# Fitting an antibody to an acyl carrier protein

How can a binder cover a greasy patch when the surface around it is crowded with carboxylates? Nonpolar side chains gain from burial, but charged groups need partners to replace the water they lose. This site on an acyl carrier protein from Pseudonocardiaceae poses both problems.

Target sequence: MNAVVVERAGEIKELVCRVLEIEPEKVSDTDLFTDDLGADSMKLIELLANLEIEFDVEIDEDEIERLVNLRGVYDVLSAALDA

Starting antibody Fv: VH: EVQLVESGGGLVQPGGSLRLSCAASGFTFSTRRMNWVRQAPGKGLEWVGEIREGVRSYTTHYAESVKGRFTISRDDSKNSLYLQMNSLKTEDTAVYYCARKAYTELPGGGLVLLFDPWGQGTTVTVSS VL: DIVMTQTPLSLSVTPGQPASISCKSSQSLVAKYGRNKLNWVLQKPGQSPQRLIYEASIRDSGVPDRFSGSGSGTDFTLKISRVEAEDVGVYYCMQDYSPITFGQGTKLEIK

Backbone model:
Amino acid sequence: MNAVVVERAGEIKELVCRVLEIEPEKVSDTDLFTDDLGADSMKLIELLANLEIEFDVEIDEDEIERLVNLRGVYDVLSAALDA
Amino acid sequence: EVQLVESGGGLVQPGGSLRLSCAASGFTFSTRRMNWVRQAPGKGLEWVGEIREGVRSYTTHYAESVKGRFTISRDDSKNSLYLQMNSLKTEDTAVYYCARKAYTELPGGGLVLLFDPWGQGTTVTVSS
Amino acid sequence: DIVMTQTPLSLSVTPGQPASISCKSSQSLVAKYGRNKLNWVLQKPGQSPQRLIYEASIRDSGVPDRFSGSGSGTDFTLKISRVEAEDVGVYYCMQDYSPITFGQGTKLEIK
């Protein structure tokens, strides 16, 4: 796991919850954004864009299929930062 | 309704050039990755290349069979995709399709990128 | 480039009988994304290609449930449980894990 992702995990969670309009208080790393937390799948496009801007990285749009829970978000960001 | 309409096909001699167009409607063209795919007579489908959207600097990628001879471009103000074909060979004879990559919602949530839709095709014949 | 190999290349089926088409890739289609980047496409006579199955096993909207896809990694199968006259055409597997490549196609005919 990239050190920036580990250090900023709380900030990443806040960004994700804000964009997906989900309440952060009981969100685990493995709760599914859509099925478990009720997020709109189309908001994942906005999430991908916000992650690129916030971390100044390029993320392949095919990585969107991994944005299913916080663990997926951390993994995608970690891979992009290590590139 | 989403539509892709190819045009510009025709008969051309080996070594010649031809420019294909694809007119897009029913979606935000400027945000979508676009592709060319071809099918030689009696043969299977072959990917030709792609062009990325403007936020990705219109980066292009090509199949090895066409590198250096074909150039993909787009004009987002006209919702149009282009294929410039130079140094044409008889093996370039095919129906050429344009195709969009679009997000599809998975059963159970989440998104994937898939080809949707395909155009109706335009025919290029390269012969003496 | 990832080579996609289909078998058989031609298939003649009595109406109402099942059909099966195999697709093998030269590399795993799952390693990068944890999902199989394998699609099945049908081109009916005189028509543009149309998607049937995506992600190896998920039917596209409007595709009859007699079509099913299975497999993972490098070995994939398309099955039609009961072939109908409207199923005539050429079936392609297609990978989009890397630069896109297609199988050679399997022509399905009614006998």

Binder residues are marked heavy or light, and all others belong to the target. Numbering is sequential along each chain. Every structure and outcome here reflects a computed picture of the interface rather than an experiment.

## Design 1

Q: What happens with methionine in place of heavy Tyr103 and tryptophan in place of heavy Leu113?

A: The pair is predicted to weaken binding greatly, so the start remains the running best. Heavy Tyr103 lies against target Ile45 and Ile64 and hydrogen-bonds to Glu61, which heavy Leu113 also touches. The variant cannot be placed reliably; losing the hydroxyl and adding bulk are both plausible causes.

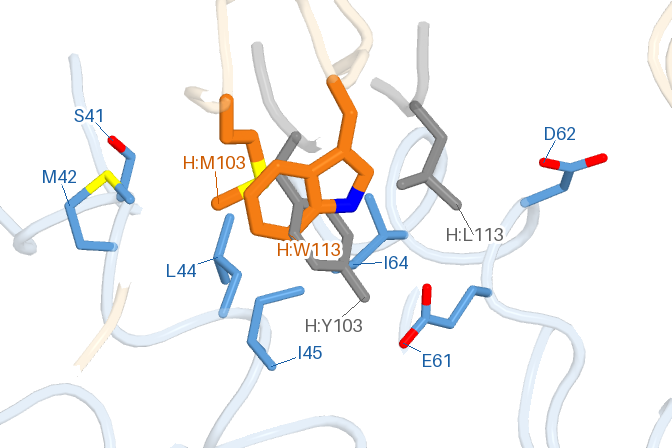
Methionine in place of heavy Tyr103 and tryptophan in place of heavy Leu113, with old side chains gray, new ones orange, and target residues including Ile45, Glu61 and Ile64 blue. Each close-up shows one of several predicted models, with close polar atoms joined by dashes; the discussion ignores those that don't recur across predictions.

## Design 2

Q: How do lysine in place of heavy Glu53 and tyrosine in place of light Lys32 fare?

A: The calculation strongly favors them, making this the running best. Heavy Glu53 sits near like-charged target Glu61, whereas lysine forms a salt bridge with Glu52, which heavy Arg56 releases. Light Tyr32 rests against Arg66, where lysine has no lasting contact, and light Tyr33 gains contacts with Val68 and the Arg66 backbone. Either edit could be responsible.

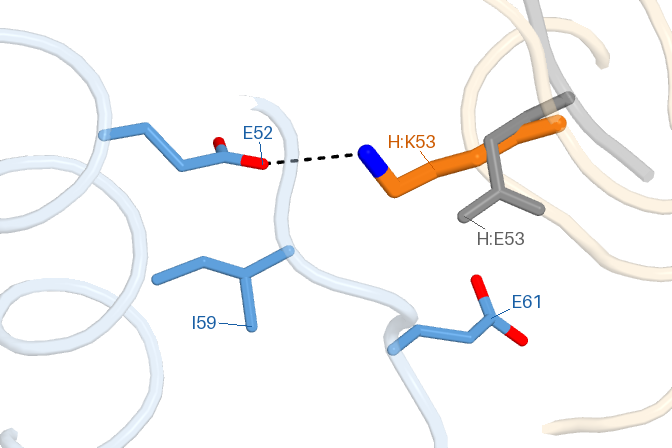
Lysine in place of heavy Glu53, near target Glu52 and Glu61, with the old binder laid onto the new pose.

## Design 3

Q: What about glutamate in place of heavy Lys53 and leucine in place of light Pro99?

A: This is computed to be favorable, and both edits carry forward. The like-charge approach to target Glu61 returns, but heavy Arg56 gains a salt bridge to Asp60. Light position 99 makes no stable target contact either way, so the edited residues' contacts do not explain the gain. Heavy Lys53 appears dispensable here.

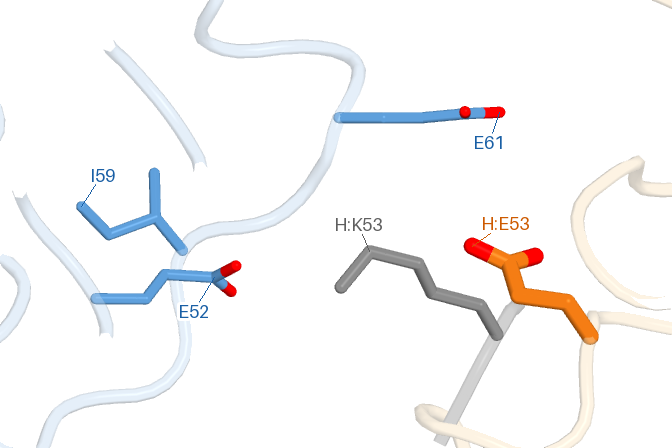
Glutamate in place of heavy Lys53, with target Glu52, Ile59 and Glu61.

## Design 4

Q: What follows from serine in place of heavy Arg56 and methionine in place of heavy Glu105?

A: Predicted binding weakens sharply. Heavy Arg56 pairs with target Glu58 and Asp60, and heavy Glu105 hydrogen-bonds to Ser41. No dependable pose emerges for the variant, perhaps because neither replacement suits those polar partners.

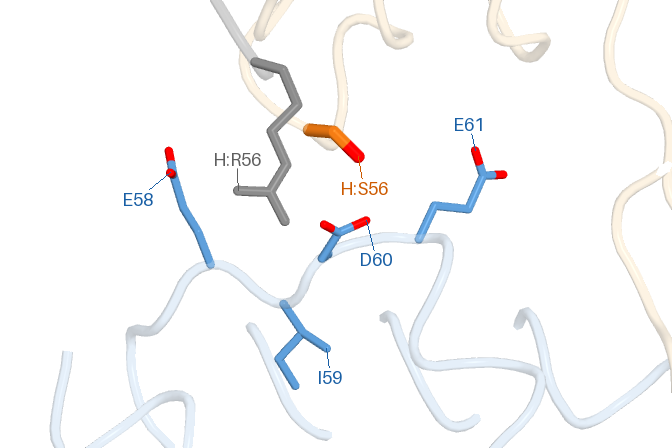
Serine in place of heavy Arg56, with target Glu58 and Asp60.

## Design 5

Q: How does the calculation judge aspartate in place of heavy Glu105 and lysine in place of light Tyr32?

A: It strongly disfavors them. Aspartate keeps the hydrogen bond to target Ser41, although the heavy Gly110 backbone loses its own. Lysine gives up tyrosine's packing and hydrogen bond with Arg66. A cation probably suits that arginine poorly, but the shorter acid may also contribute.

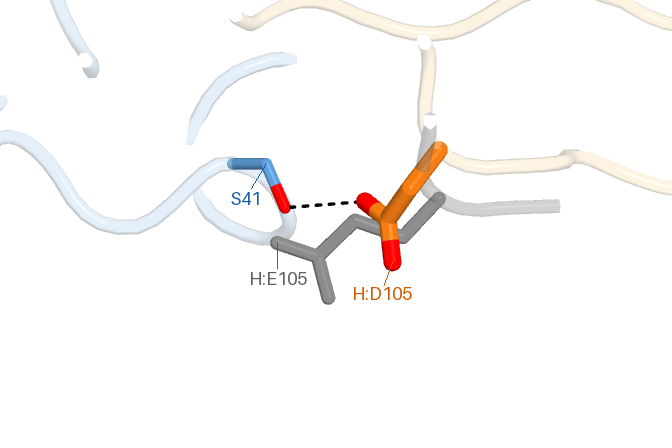
Aspartate in place of heavy Glu105, with target Ser41.

## Design 6

Q: What comes of valine in place of heavy Glu105 and asparagine in place of light Tyr33?

A: Together they are computed to be highly unfavorable. Valine still touches target Ser41, but its side chain cannot hydrogen-bond. Light Tyr33 covers Arg66 and Val68 and bonds to the Arg66 backbone, while asparagine only grazes Glu65 and Val68. Neighboring light Tyr32 and light Arg35 lose hydrogen bonds too.

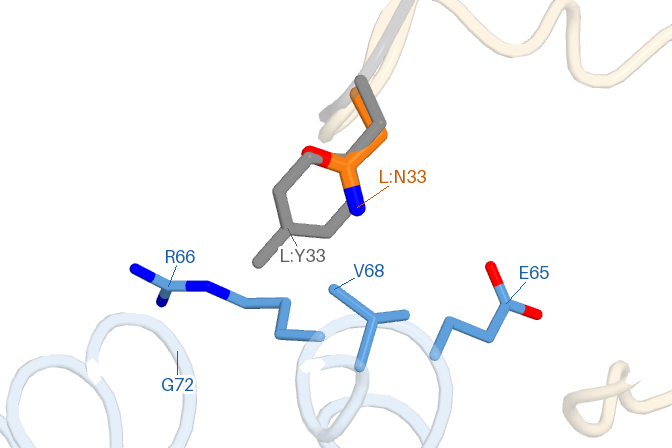
Asparagine in place of light Tyr33, with target Glu65, Arg66 and Val68.

## Design 7

Q: What is the effect of histidine in place of heavy Arg56 and lysine in place of heavy Leu111?

A: Binding is predicted to be much weaker. The binder adopts a different pose, with histidine meeting target Asp62 and Glu63 instead of Glu58 and Asp60. Heavy Leu111 nestles against Leu44, Ile45 and Ile64, but lysine ends up by Val57. The cost of burying a charge may drive the move.

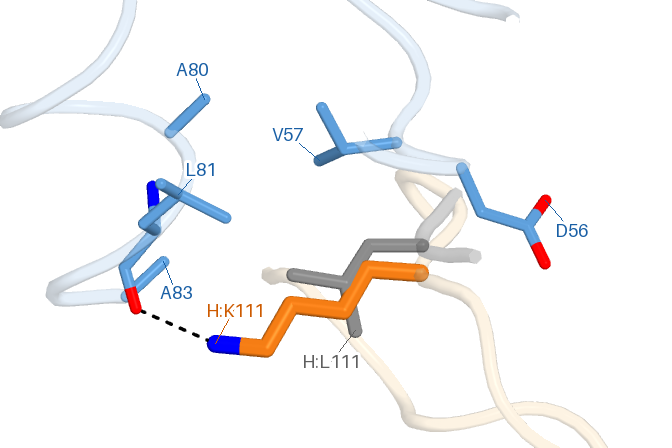
Lysine in place of heavy Leu111, near target Asp56, Val57 and Leu81, with the old binder laid onto the new pose.

## Design 8

Q: How do serine in place of heavy Arg56 and arginine in place of light Tyr33 fare?

A: They are heavily disfavored by the calculation, which finds no convincing pose. Serine presumably forfeits the salt bridges to target Glu58 and Asp60, while arginine would put positive charge where a ring lies against Arg66.

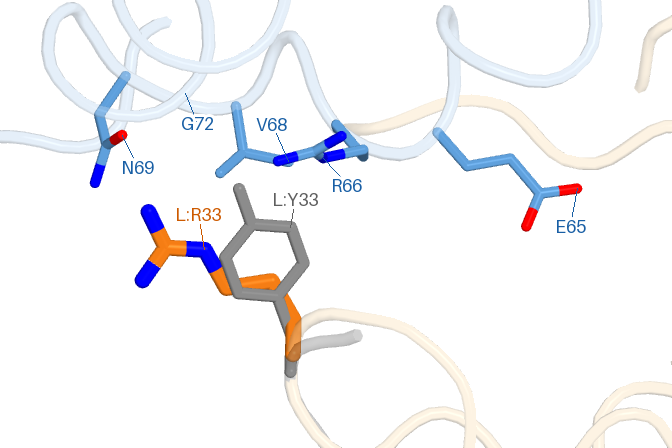
Arginine in place of light Tyr33, near target Arg66 and Val68, with the variant laid onto the earlier pose.

## Design 9

Q: What happens with asparagine in place of heavy Gly108 and threonine in place of heavy Leu111?

A: The computed effect is very unfavorable. Glycine's backbone hydrogen bond to target Thr34 gives way to glancing contact with Thr34 and Asp35. Threonine retains Ile64 but loses leucine's contact with Ser41, Leu44 and Ile45, suggesting it is too small or polar for this patch.

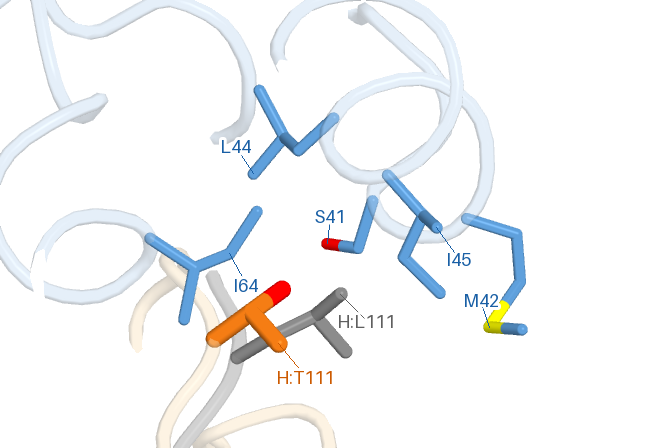
Threonine in place of heavy Leu111, with target Leu44, Ile45 and Ile64.

## Design 10

Q: What about proline in place of heavy Thr31 and arginine in place of heavy Glu105?

A: These edits are predicted to weaken binding substantially. Heavy position 31 only brushes target Glu61 either way. Arginine trades the Ser41 hydrogen bond for an Asp40 salt bridge and contact with Met42, while heavy Arg56 loses its bridge to Asp60. A new charge pair need not improve the whole interface.

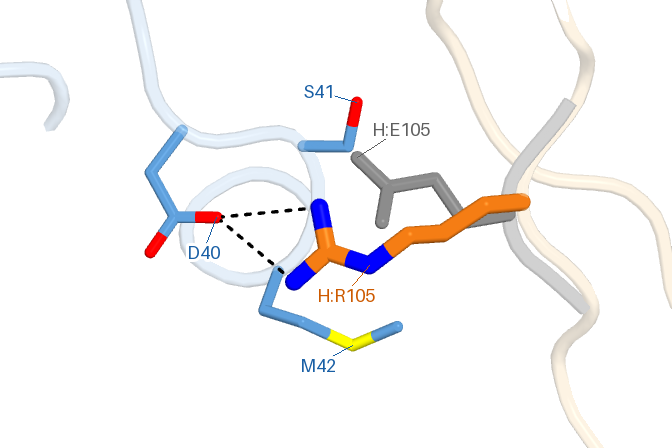
Arginine in place of heavy Glu105, with target Asp40, Ser41 and Met42.

## Design 11

Q: What follows from isoleucine in place of heavy Val55 and methionine in place of light Arg35?

A: The calculation disfavors the pair. Both versions of heavy position 55 merely skim target Glu58. Methionine loses arginine's hydrogen bond to the Glu65 backbone, which seems the likelier cause.

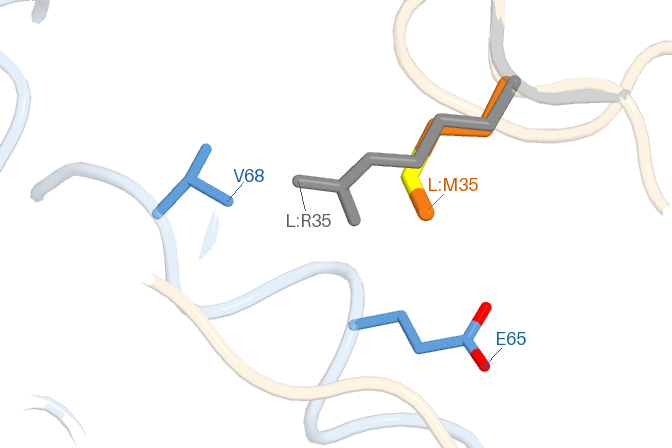
Methionine in place of light Arg35, with target Glu65 and Val68.

## Design 12

Q: What comes of phenylalanine in place of heavy Leu111 and arginine in place of light Tyr33?

A: A large loss of binding is predicted, with no trustworthy pose. Phenylalanine may fit leucine's space poorly, but light Arg33, shared with design 8, could account for the result alone.

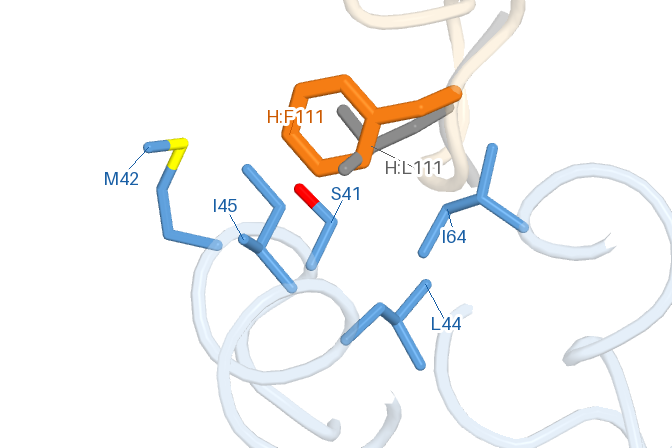
Phenylalanine in place of heavy Leu111, with target Leu44, Ile45 and Ile64.

## Design 13

Q: How does the calculation judge arginine in place of heavy Gly108 and leucine in place of heavy Phe115?

A: It favors them, and both join the running best. Arginine preserves the backbone hydrogen bond to target Thr34 and adds a salt bridge to Asp35. Heavy position 115 has no persistent target contact before or after. The added bridge is a likely explanation, though neither edit is tested alone.

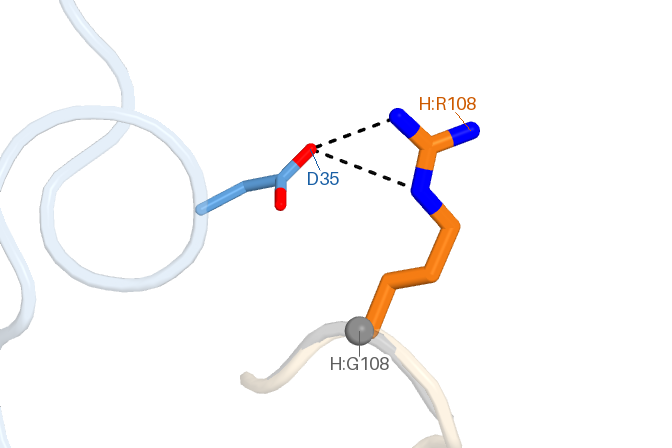
Arginine in place of heavy Gly108, with target Asp35.

## Design 14

Q: What is the effect of glutamine in place of heavy Arg33 and tryptophan in place of light Tyr32?

A: The combination is computed to be strongly unfavorable. Heavy Arg33 bridges target Asp60, Glu61 and Asp62, a cluster that neutral glutamine scarcely reaches. Tryptophan stays against Arg66 but lacks tyrosine's hydrogen bond to it. Both polar losses may matter.

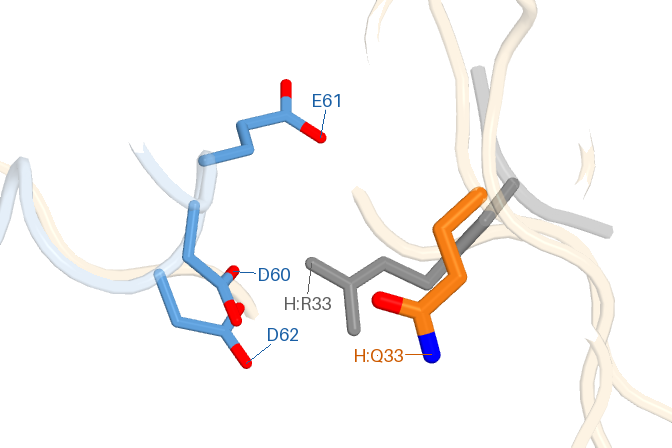
Glutamine in place of heavy Arg33, with target Asp60, Glu61 and Asp62.

## Design 15

Q: What happens with histidine in place of heavy Arg32 and tyrosine in place of heavy Arg108?

A: Modelled binding becomes far weaker. Histidine loses the salt bridge to target Glu61, and tyrosine makes only faint contact with Thr34 and Asp35. Heavy Arg56 also loses its bridges, suggesting that the disturbance spreads beyond the edited sites.

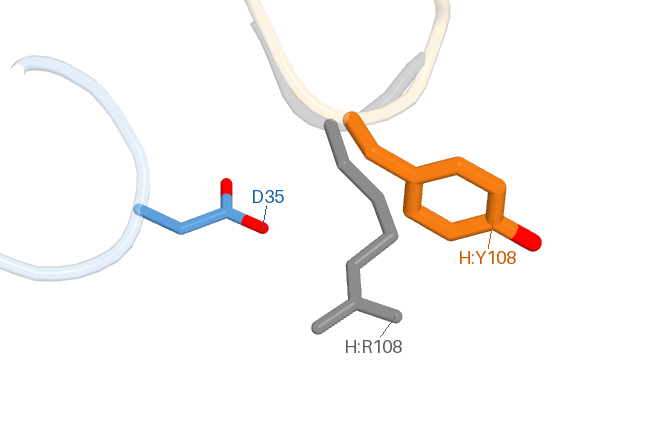
Tyrosine in place of heavy Arg108, with target Asp35.

## The overall best

Design 13 ranks highest and is computed to be far more favorable than the start. It carries light Tyr32, light Leu99, heavy Arg108 and heavy Leu115.

Final sequence: VH: EVQLVESGGGLVQPGGSLRLSCAASGFTFSTRRMNWVRQAPGKGLEWVGEIREGVRSYTTHYAESVKGRFTISRDDSKNSLYLQMNSLKTEDTAVYYCARKAYTELPRGGLVLLLDPWGQGTTVTVSS VL: DIVMTQTPLSLSVTPGQPASISCKSSQSLVAYYGRNKLNWVLQKPGQSPQRLIYEASIRDSGVPDRFSGSGSGTDFTLKISRVEAEDVGVYYCMQDYSLITFGQGTKLEIK

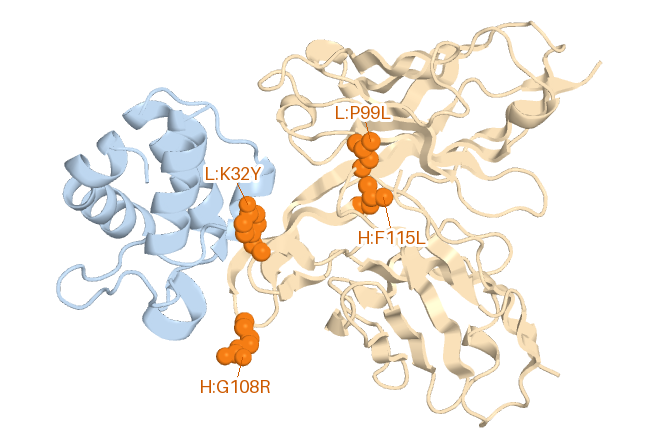
The final complex, with the target pale blue, the binder pale orange and side chains that differ from the start as orange spheres.

## What this target wants

Because the edits come in pairs, preferences at single positions are inferences. The predictions favor arginines facing the target's acids: heavy Arg32, heavy Arg33 and heavy Arg56 along Glu58 to Asp62, and heavy Arg108 at Asp35. They favor heavy Leu111 and heavy Tyr103 over the nonpolar patch around Ile45 and Ile64, with heavy Glu105 hydrogen-bonding to Ser41. Around Arg66 they prefer light Tyr32 and light Tyr33, which combine ring packing with hydrogen bonds, while light Arg35 holds the Glu65 backbone.

The predictions argue against removing those arginines, putting small polar or charged residues on the greasy patch, or replacing the tyrosines beside Arg66 with cations. Charge alone is a poor guide: the best design retains heavy Glu53 near Glu61, and every design that replaces heavy Glu105, even with arginine, is disfavored.